# Substitutions in a minibinder against an RNase H type-1 domain-containing protein

The target was an RNase H type-1 domain-containing protein from the Microgenomates group.

Target sequence: MQDISKIYTDGGARGNPGPAAAAFVVLKDGGVLIKHSEFLGIATNNEAEYKALAMALSWLVDNQKLFQNSKISFFLDSELVVRQVTGLYKVKSEKLKLLIIKIKALEKRITDVEIKYNIVRREKNKLADKLVNLKLDENPM

Starting binder sequence: QPPPPPPDDDDDDDDPVPAGGDDDDDPTLRLLKIIAIILEIMIALGVKNTDAFIDRMAALLRRLRAQ

The predicted pose of the binder on its target:
Amino acid sequence: MQDISKIYTDGGARGNPGPAAAAFVVLKDGGVLIKHSEFLGIATNNEAEYKALAMALSWLVDNQKLFQNSKISFFLDSELVVRQVTGLYKVKSEKLKLLIIKIKALEKRITDVEIKYNIVRREKNKLADKLVNLKLDENPM
Amino acid sequence: QPPPPPPDDDDDDDDPVPAGGDDDDDPTLRLLKIIAIILEIMIALGVKNTDAFIDRMAALLRRLRAQ
């Protein structure tokens, strides 16, 4: 009965701060269900990573019926974000504090599935990273 | 034992600091709690674009902390 789907997120900036983008990829049943990316304007790398996670969670809030009674593993290549979201690291930045509040509020709306956050190496996050870079290329500064 | 800090390509944005010991002396804590309630309500109502609100509130908190 248990079905494990995967969501990969990535965010990044060219410059820090600089032009930034966020992306996520949803894998379900051995295939890519959705790929999504957004240009963020000027942001830091950490802001972009957080916004990528929030964007994926917001999508999941609206689509969680597709995953009822299953687990969803989130994969991020940002140890800081994963540790801060799971409460292991302190959050000092005012903007990152507000972003984690948003993430926690989104998590509260996800009631039909079990979520787990995982840290992965950057080479294991290539598709999400590619989406970020493509979005940045589409929005030259 | 906390994991080693990642490479920092975000200057003073934030640091890997273990949780514990809250900000008891944070003069903006009441405002932060009010903003948190507003954010939670916005998200519960299905508001999709909260980034501009977050940007404005972060700037406000920074200005008040600098006073």
């Amino acid at each position: 009965m248990q079905d494990i789907s995967k969501i990969y997120t990535d965010g990044g900036a060219r410059g820090n701060p600089g032009p930034a983008a966020a992306a996520f990829v949803v894998l379900k049943d051995g295939g890519v269900l959705i790929k999504h990316s957004e240009f963020l304007g000027i942001a830091t790398n950490n802001e972009a990573e957080y916004k990528a996670l929030a964007m994926a969670l917001s999508w999941l809030v609206d689509n969680q019926k597709l995953f009822q009674n299953s687990k969803i593993s989130f994969f991020l290549d940002s140890e800081l974000v994963v540790r801060q979201v799971t409460g292991l690291y302190k959050v000092k930045s005012e903007k990152l504090k507000l972003l984690i509040i948003k993430i926690k509020a989104l998590e509260k709306r996800i009631t039909d599935v079990e979520i787990k956050y995982n840290i992965v190496r950057r080479e294991k996050n290539k598709l999400a990273d590619k989406l970020v870079n493509l979005k940045l290329d589409e929005n030259p500064m | 034992q906390p994991p080693p800090p990642p490479p920092d390509d975000d200057d003073d944005d934030d640091d890997p600091v273990p949780a514990g010991g809250d900000d008891d002396d944070d003069p903006t804590l009441r405002l932060l709690k009010i903003i948190a309630i507003i954010l939670e309500i916005m998200i519960a109502l299905g508001v999709k674009n909260t980034d501009a609100f977050i940007d404005r509130m972060a700037a406000l908190l920074r200005r008040l902390r600098a006073q």

Everything said here about structures and binding came from computational prediction, not from measurement.

## Design 1: Asp12Leu and Asp15Glu

In the binder's long N-terminal loop, Asp12 had no lasting contact and Asp15 formed a salt bridge with target Lys92. Predicted binding was essentially unchanged. Leu12 found no partner, and Glu15 gave up the bridge, only grazing the target, so that bridge was probably dispensable. The starting design remained the running best.

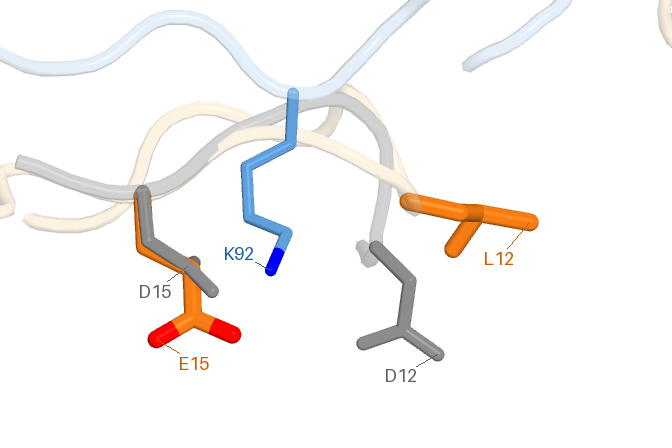
Asp15Glu and Asp12Leu with target Lys92; close-ups show old side chains in gray, new ones in orange and target residues in blue. Dashes in these pictures mark polar contacts in a single prediction; the text goes by what most predictions agree on, which may be fewer bonds.

## Design 2: Asp9Ser, Ala19Val and Leu61Gly

Binder Asp9 had no steady partner, Ala19 made a backbone hydrogen bond with target Leu88, and Leu61, in helix 2, lay against target Glu94 and Leu98. Predicted binding was greatly reduced. Ser9 stayed free and Val19 added packing, but Gly61 lost target Leu98. Glycine removes a hydrophobic side chain and weakens helices, making it the likeliest cause.

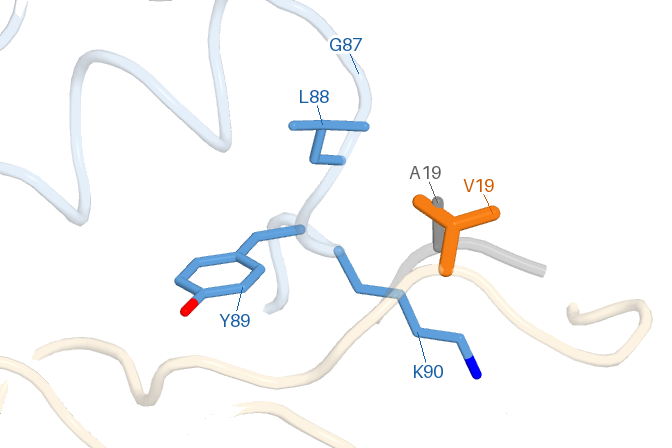
Ala19Val beside target Gly87, Leu88, Tyr89 and Lys90.

## Design 3: Asp14Glu and Val17Glu

Loop residue Asp14 hydrogen-bonded to target Gln84 and the backbone of Lys92 and Ser93, while binder Val17 paired its backbone with target Lys90. The substitutions left predicted binding about the same. Those bonds survived, and Glu17 added a salt bridge to target Lys92, perhaps worth little because water competes for surface charges.

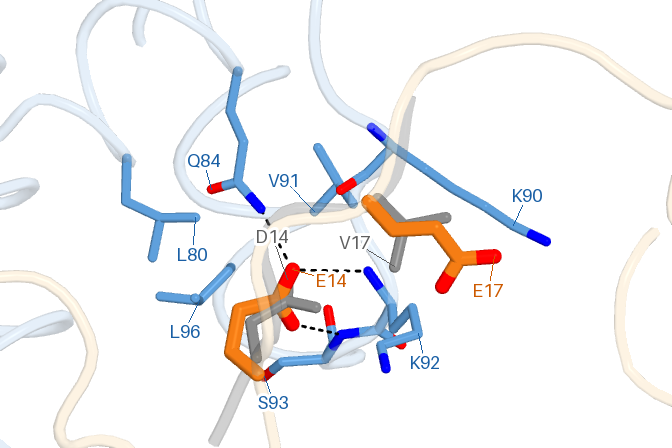
Asp14Glu and Val17Glu with target Leu80, Gln84, Lys90 to Ser93 and Leu96.

## Design 4: Asp9Tyr and Leu32Val

Binder Asp9 was unengaged, and Leu32, in helix 1, only brushed target Lys97, Leu98 and Ile101. There was no appreciable change in predicted binding. Tyr9 found no stable contact and Val32 just reached target Glu94, suggesting that neither position contributed much in this pose.

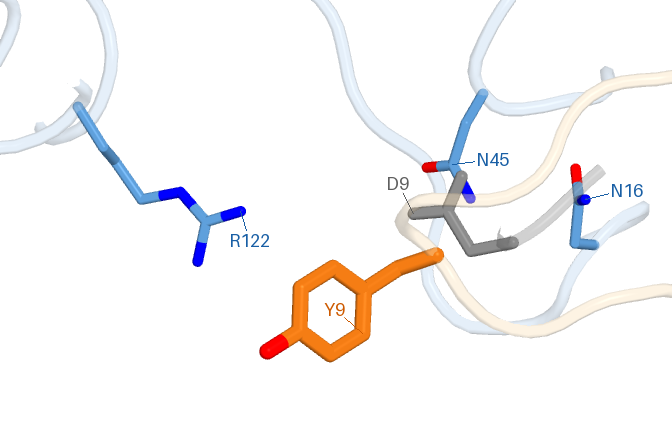
Asp9Tyr with target Asn16, Asn45 and Arg122.

## Design 5: Asp9Pro, Asp13Ser and Val17Glu

In the binder's loop, Asp9 was free, Asp13 hydrogen-bonded to target Thr44 near the like-charged Glu47, and Val17 rested on target Lys90. Predicted binding held about level. The pose shifted, Pro9 and Ser13 lacked partners, and Glu17 formed a salt bridge with target Lys90. Better electrostatics may have offset the lost hydrogen bonds.

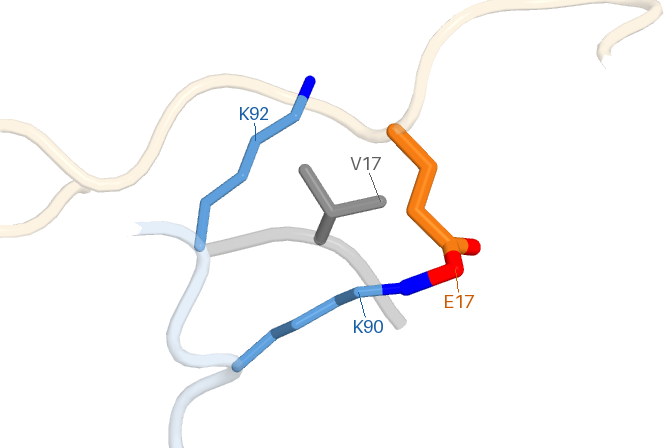
Val17Glu with target Lys90 and Lys92, the old binder superposed on the new pose.

## Design 6: Asp14Glu, Asp24Phe and Ile35Val

Binder Asp14 held target Gln84, Lys92 and Ser93, loop residue Asp24 had no regular contact, and Ile35, in helix 1, touched target Leu98. Predicted binding improved, and this design became the running best.

Glu14 kept the hydrogen bonds and reached target Leu80, while Val35 stayed on Leu98. Phe24 settled against target Val91, Lys92 and Lys97, where valine and the lysines' hydrocarbon stems could accommodate a ring. Binder Leu32 also closed onto target Lys97 and Ile101. The added nonpolar contact plausibly helped, although no substitution was tested alone.

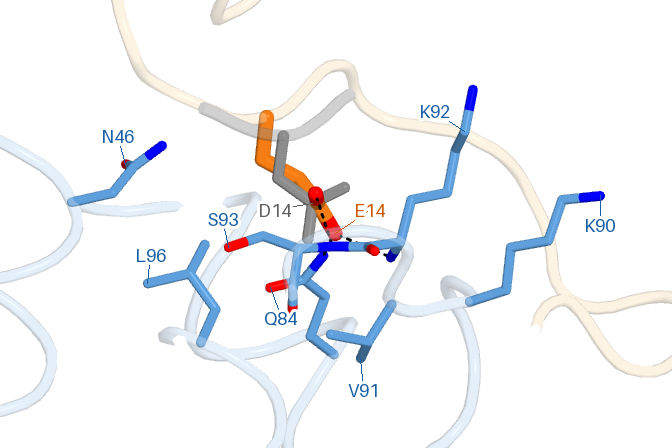
Asp14Glu among target Asn46, Gln84, Lys90 to Ser93 and Leu96.

## Design 7: Pro16Leu, Val35Ile and Ile43Val

Loop residue Pro16 lay against target Tyr89. In helix 1, Val35 met target Leu98, and Ile43 met target Ala105, Leu106 and Arg109. Against the new running best, predicted binding was reduced. Ile35 and Val43 still packed, but the pose moved, Leu16 disengaged, and binder Glu14 lost its hydrogen bonds to target Gln84 and Lys92. Proline's rigidity may have kept the loop in register.

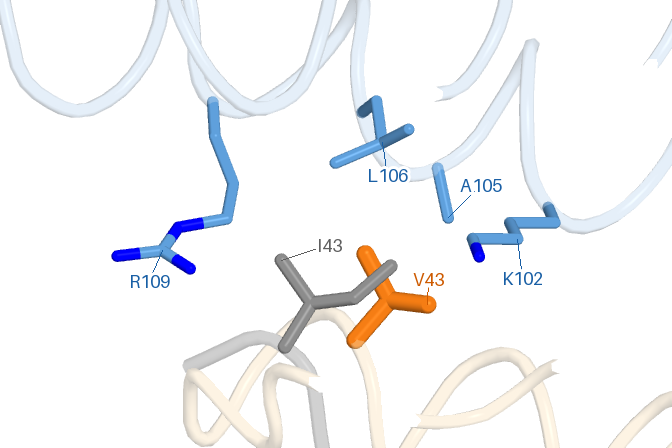
Ile43Val with target Lys102, Ala105, Leu106 and Arg109.

## Design 8: Asp8Ala, Glu14Tyr and Ile54Phe

Binder Asp8 was free, Glu14 bonded to target Gln84, Lys92 and Ser93, and Ile54, in helix 2, sat among target Lys95, Leu98, Leu99 and Lys102. This combination reduced predicted binding. Phe54 kept most of that packing, but Tyr14 touched only target Tyr89, and the shifted binder lost its backbone pairing with target Leu88 and Lys90. Tyrosine probably could not replace a carboxylate in accepting hydrogen bonds from backbone amides.

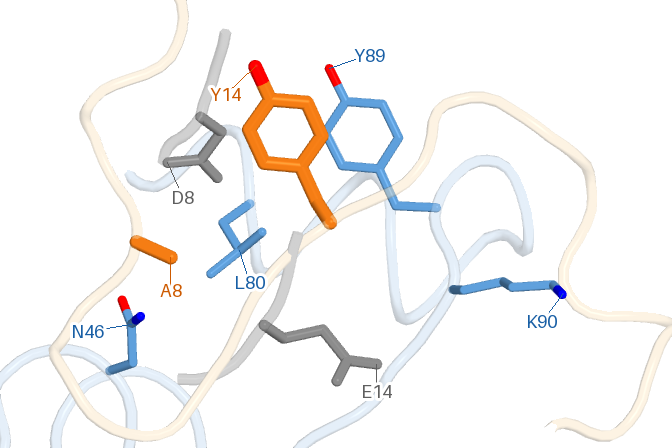
Glu14Tyr and Asp8Ala with target Asn46, Leu80, Tyr89 and Lys90, the old binder superposed on the new pose.

## Design 9: Pro16Tyr and Arg65Leu

Binder Pro16 contacted target Tyr89, and Arg65, late in helix 2, formed a salt bridge with target Glu94. Predicted binding was reduced. Tyr16 packed against target Leu80 and Tyr89, yet binder Glu14 again lost hydrogen bonds. Leu65 still touched Glu94 but could not pair with its charge. Either loss could have been responsible.

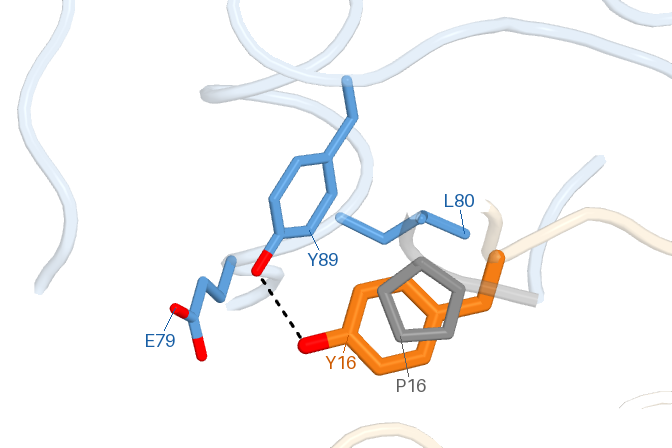
Pro16Tyr beside target Glu79, Leu80 and Tyr89.

## Design 10: Leu39Asp and Met57Ile

Leu39, in helix 1, rested on target Ile101 and Lys102, and Met57, in helix 2, on target Leu98. The reduction in predicted binding was large. No reliable pose emerged, so new contacts could not be read. Burying aspartate against a nonpolar surface would be costly, and β-branched isoleucine may also have disturbed the helix.

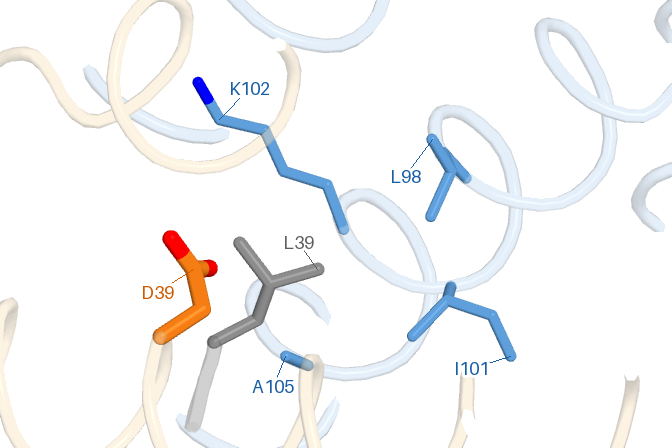
Leu39Asp with target Leu98, Ile101, Lys102 and Ala105.

## Design 11: Asp15Tyr and Phe24Arg

Binder Asp15 grazed target Leu80, while Phe24 covered target Val91, Lys92 and Lys97. Together the substitutions reduced predicted binding. Tyr15 scarcely reached target Lys90, Arg24 had no stable contact, and in the altered pose binder Glu14 lost its bonds to target Gln84 and Ser93. The target's lysines may have repelled the arginine.

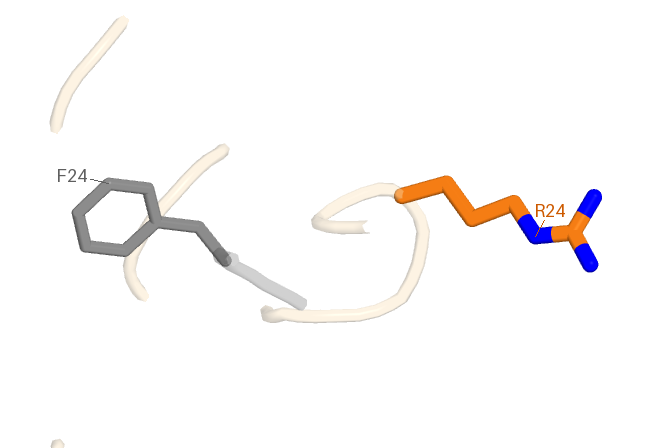
Phe24Arg, with the old binder superposed on the new pose and no target residue near enough to draw.

## Design 12: Met57Phe and Arg65Met

In helix 2, Met57 touched target Leu98 and Arg65 paired with target Glu94. Predicted binding was sharply reduced. Phe57 still met Leu98, but Met65 left the interface, and binder Phe24 slipped off target Val91 and Lys92. Design 9 had lost the same bridge at less cost, so a poorly fitting ring at position 57 may have added to the damage.

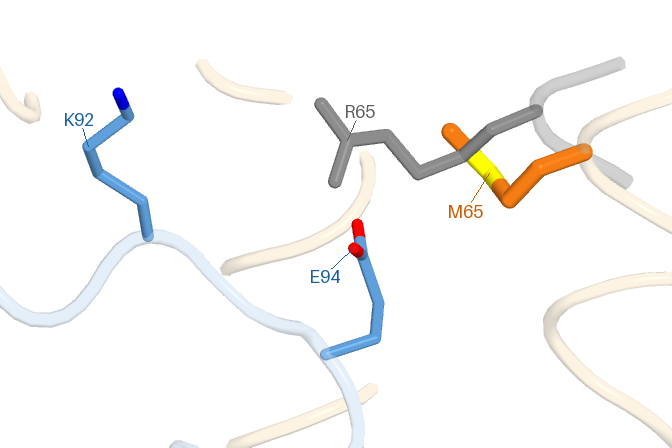
Arg65Met with target Lys92 and Glu94.

## Design 13: Ala19Tyr, Asp23Glu and Glu40Asp

Binder Ala19 paired with the backbone of target Leu88. Asp23, in the loop, and Glu40, in helix 1, formed salt bridges with target Lys90 and Lys108, respectively. The result was reduced predicted binding. Tyr19 retained the backbone bond, but Glu23 disengaged and Asp40 hardly reached Lys108. Charge was conserved, so side-chain length may have mattered, though the bulky tyrosine could also have contributed.

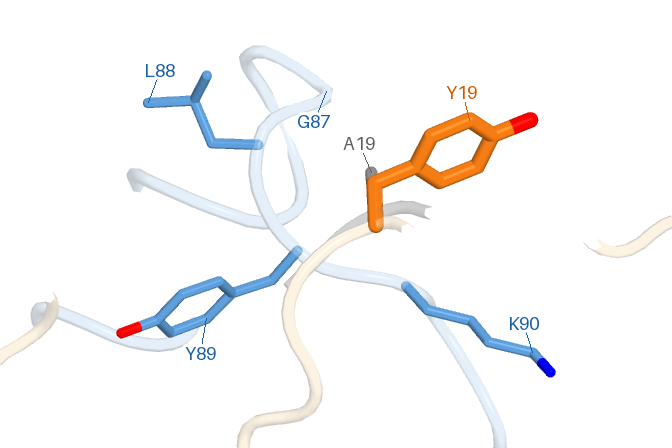
Ala19Tyr beside target Gly87, Leu88, Tyr89 and Lys90.

## Design 14: Lys48Gln and Asp51Tyr

Lys48, between the binder's helices, formed a salt bridge with target Asp62, as did Asp51, in helix 2, with target Lys51. Here predicted binding was reduced. Gln48 had no partner, while Tyr51 packed against target Lys51, Leu99 and Lys102 and hydrogen-bonded to the last. These gains apparently did not repay the lost charge pairs.

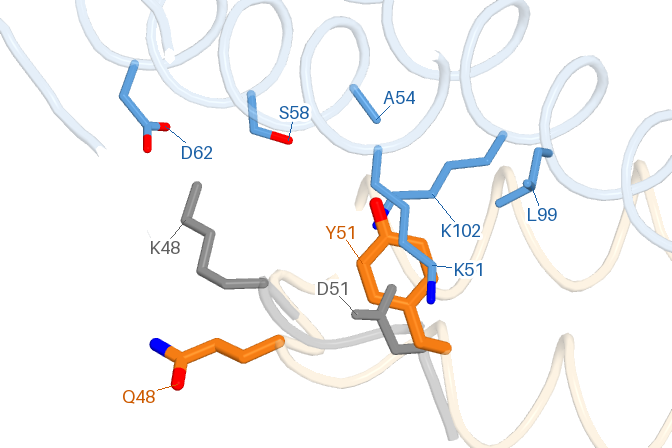
Asp51Tyr and Lys48Gln with target Lys51, Ala54, Ser58, Asp62, Leu99 and Lys102.

## Design 15: Leu32Phe and Leu61Arg

Binder Leu32 lay on target Lys97, Leu98 and Ile101, and binder Leu61 on target Glu94 and Leu98. The pair greatly reduced predicted binding. Phe32 kept the same partners, whereas Arg61 gained a salt bridge to Glu94 but lost Leu98. As with glycine in design 2, this pointed to a need for hydrophobic packing at position 61.

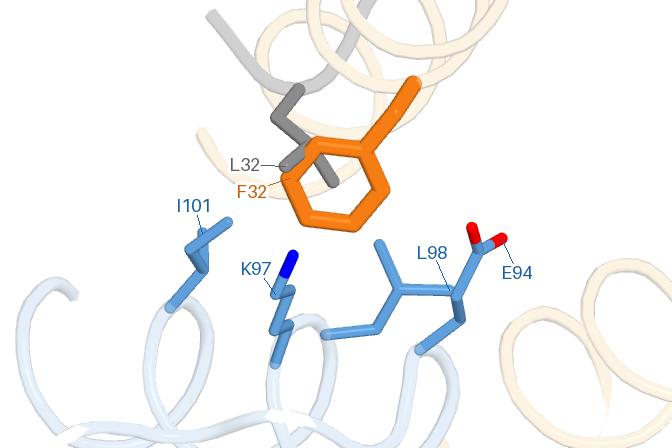
Leu32Phe with target Glu94, Lys97, Leu98 and Ile101.

## Design 16: Thr28Gln and Thr50Asp

Thr28, in helix 1, had no persistent contact, and Thr50, between the helices, hydrogen-bonded to target Lys102. Predicted binding was improved, and both substitutions were kept. The longer Gln28 hydrogen-bonded to target Glu94 and Lys97, and Asp50 formed a salt bridge with Lys102. Either could explain the gain, as both complemented charged residues bordering the hydrophobic patch.

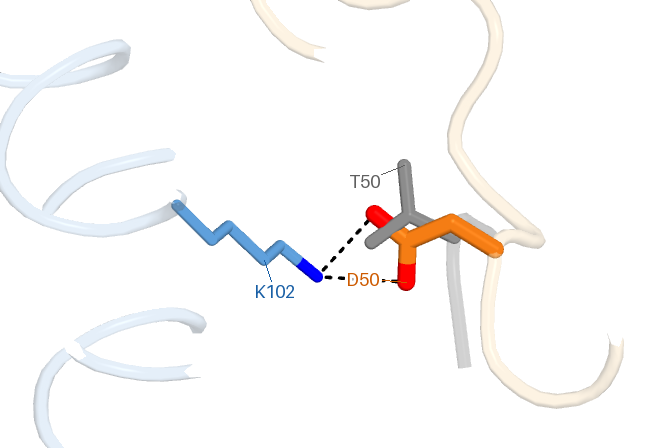
Thr50Asp beside target Lys102.

## The final design and what the target wants

Design 16 was the best overall, carrying Asp14Glu, Asp24Phe, Thr28Gln, Ile35Val and Thr50Asp.

Final binder sequence: QPPPPPPDDDDDDEDPVPAGGDDFDDPQLRLLKIVAIILEIMIALGVKNDDAFIDRMAALLRRLRAQ

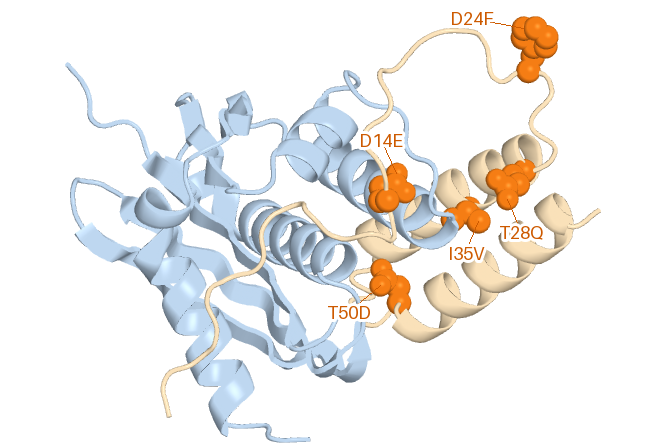
The final complex, with the target pale blue, the binder pale orange and side chains that differ from the start as orange spheres.

The predictions favored aliphatic side chains against the target helix bearing Leu98, Ile101, Ala105 and Leu106, supplied by binder Leu32, Val35, Leu39, Ile43, Ile54, Met57 and Leu61. Around these they favored a hydrogen-bonding Gln28 and complementary charges: binder Glu40, Lys48, Asp50, Asp51 and Arg65 opposite target Lys108, Asp62, Lys102, Lys51 and Glu94, respectively.

In the binder's loop, they favored aspartate or glutamate at 14, proline at 16, and backbone pairing from 17 and 19 to target Lys90 and Leu88. Phe24 arrived with an improvement but had no steady contact in the final complex, leaving its role uncertain.

Because substitutions always came in groups, what to avoid remained an inference. Every large reduction in predicted binding involved replacing binder Met57 or Leu61, once alongside an aspartate at 39. More moderate reductions accompanied dislodging Glu14 or breaking the salt bridges flanking the hydrophobic patch.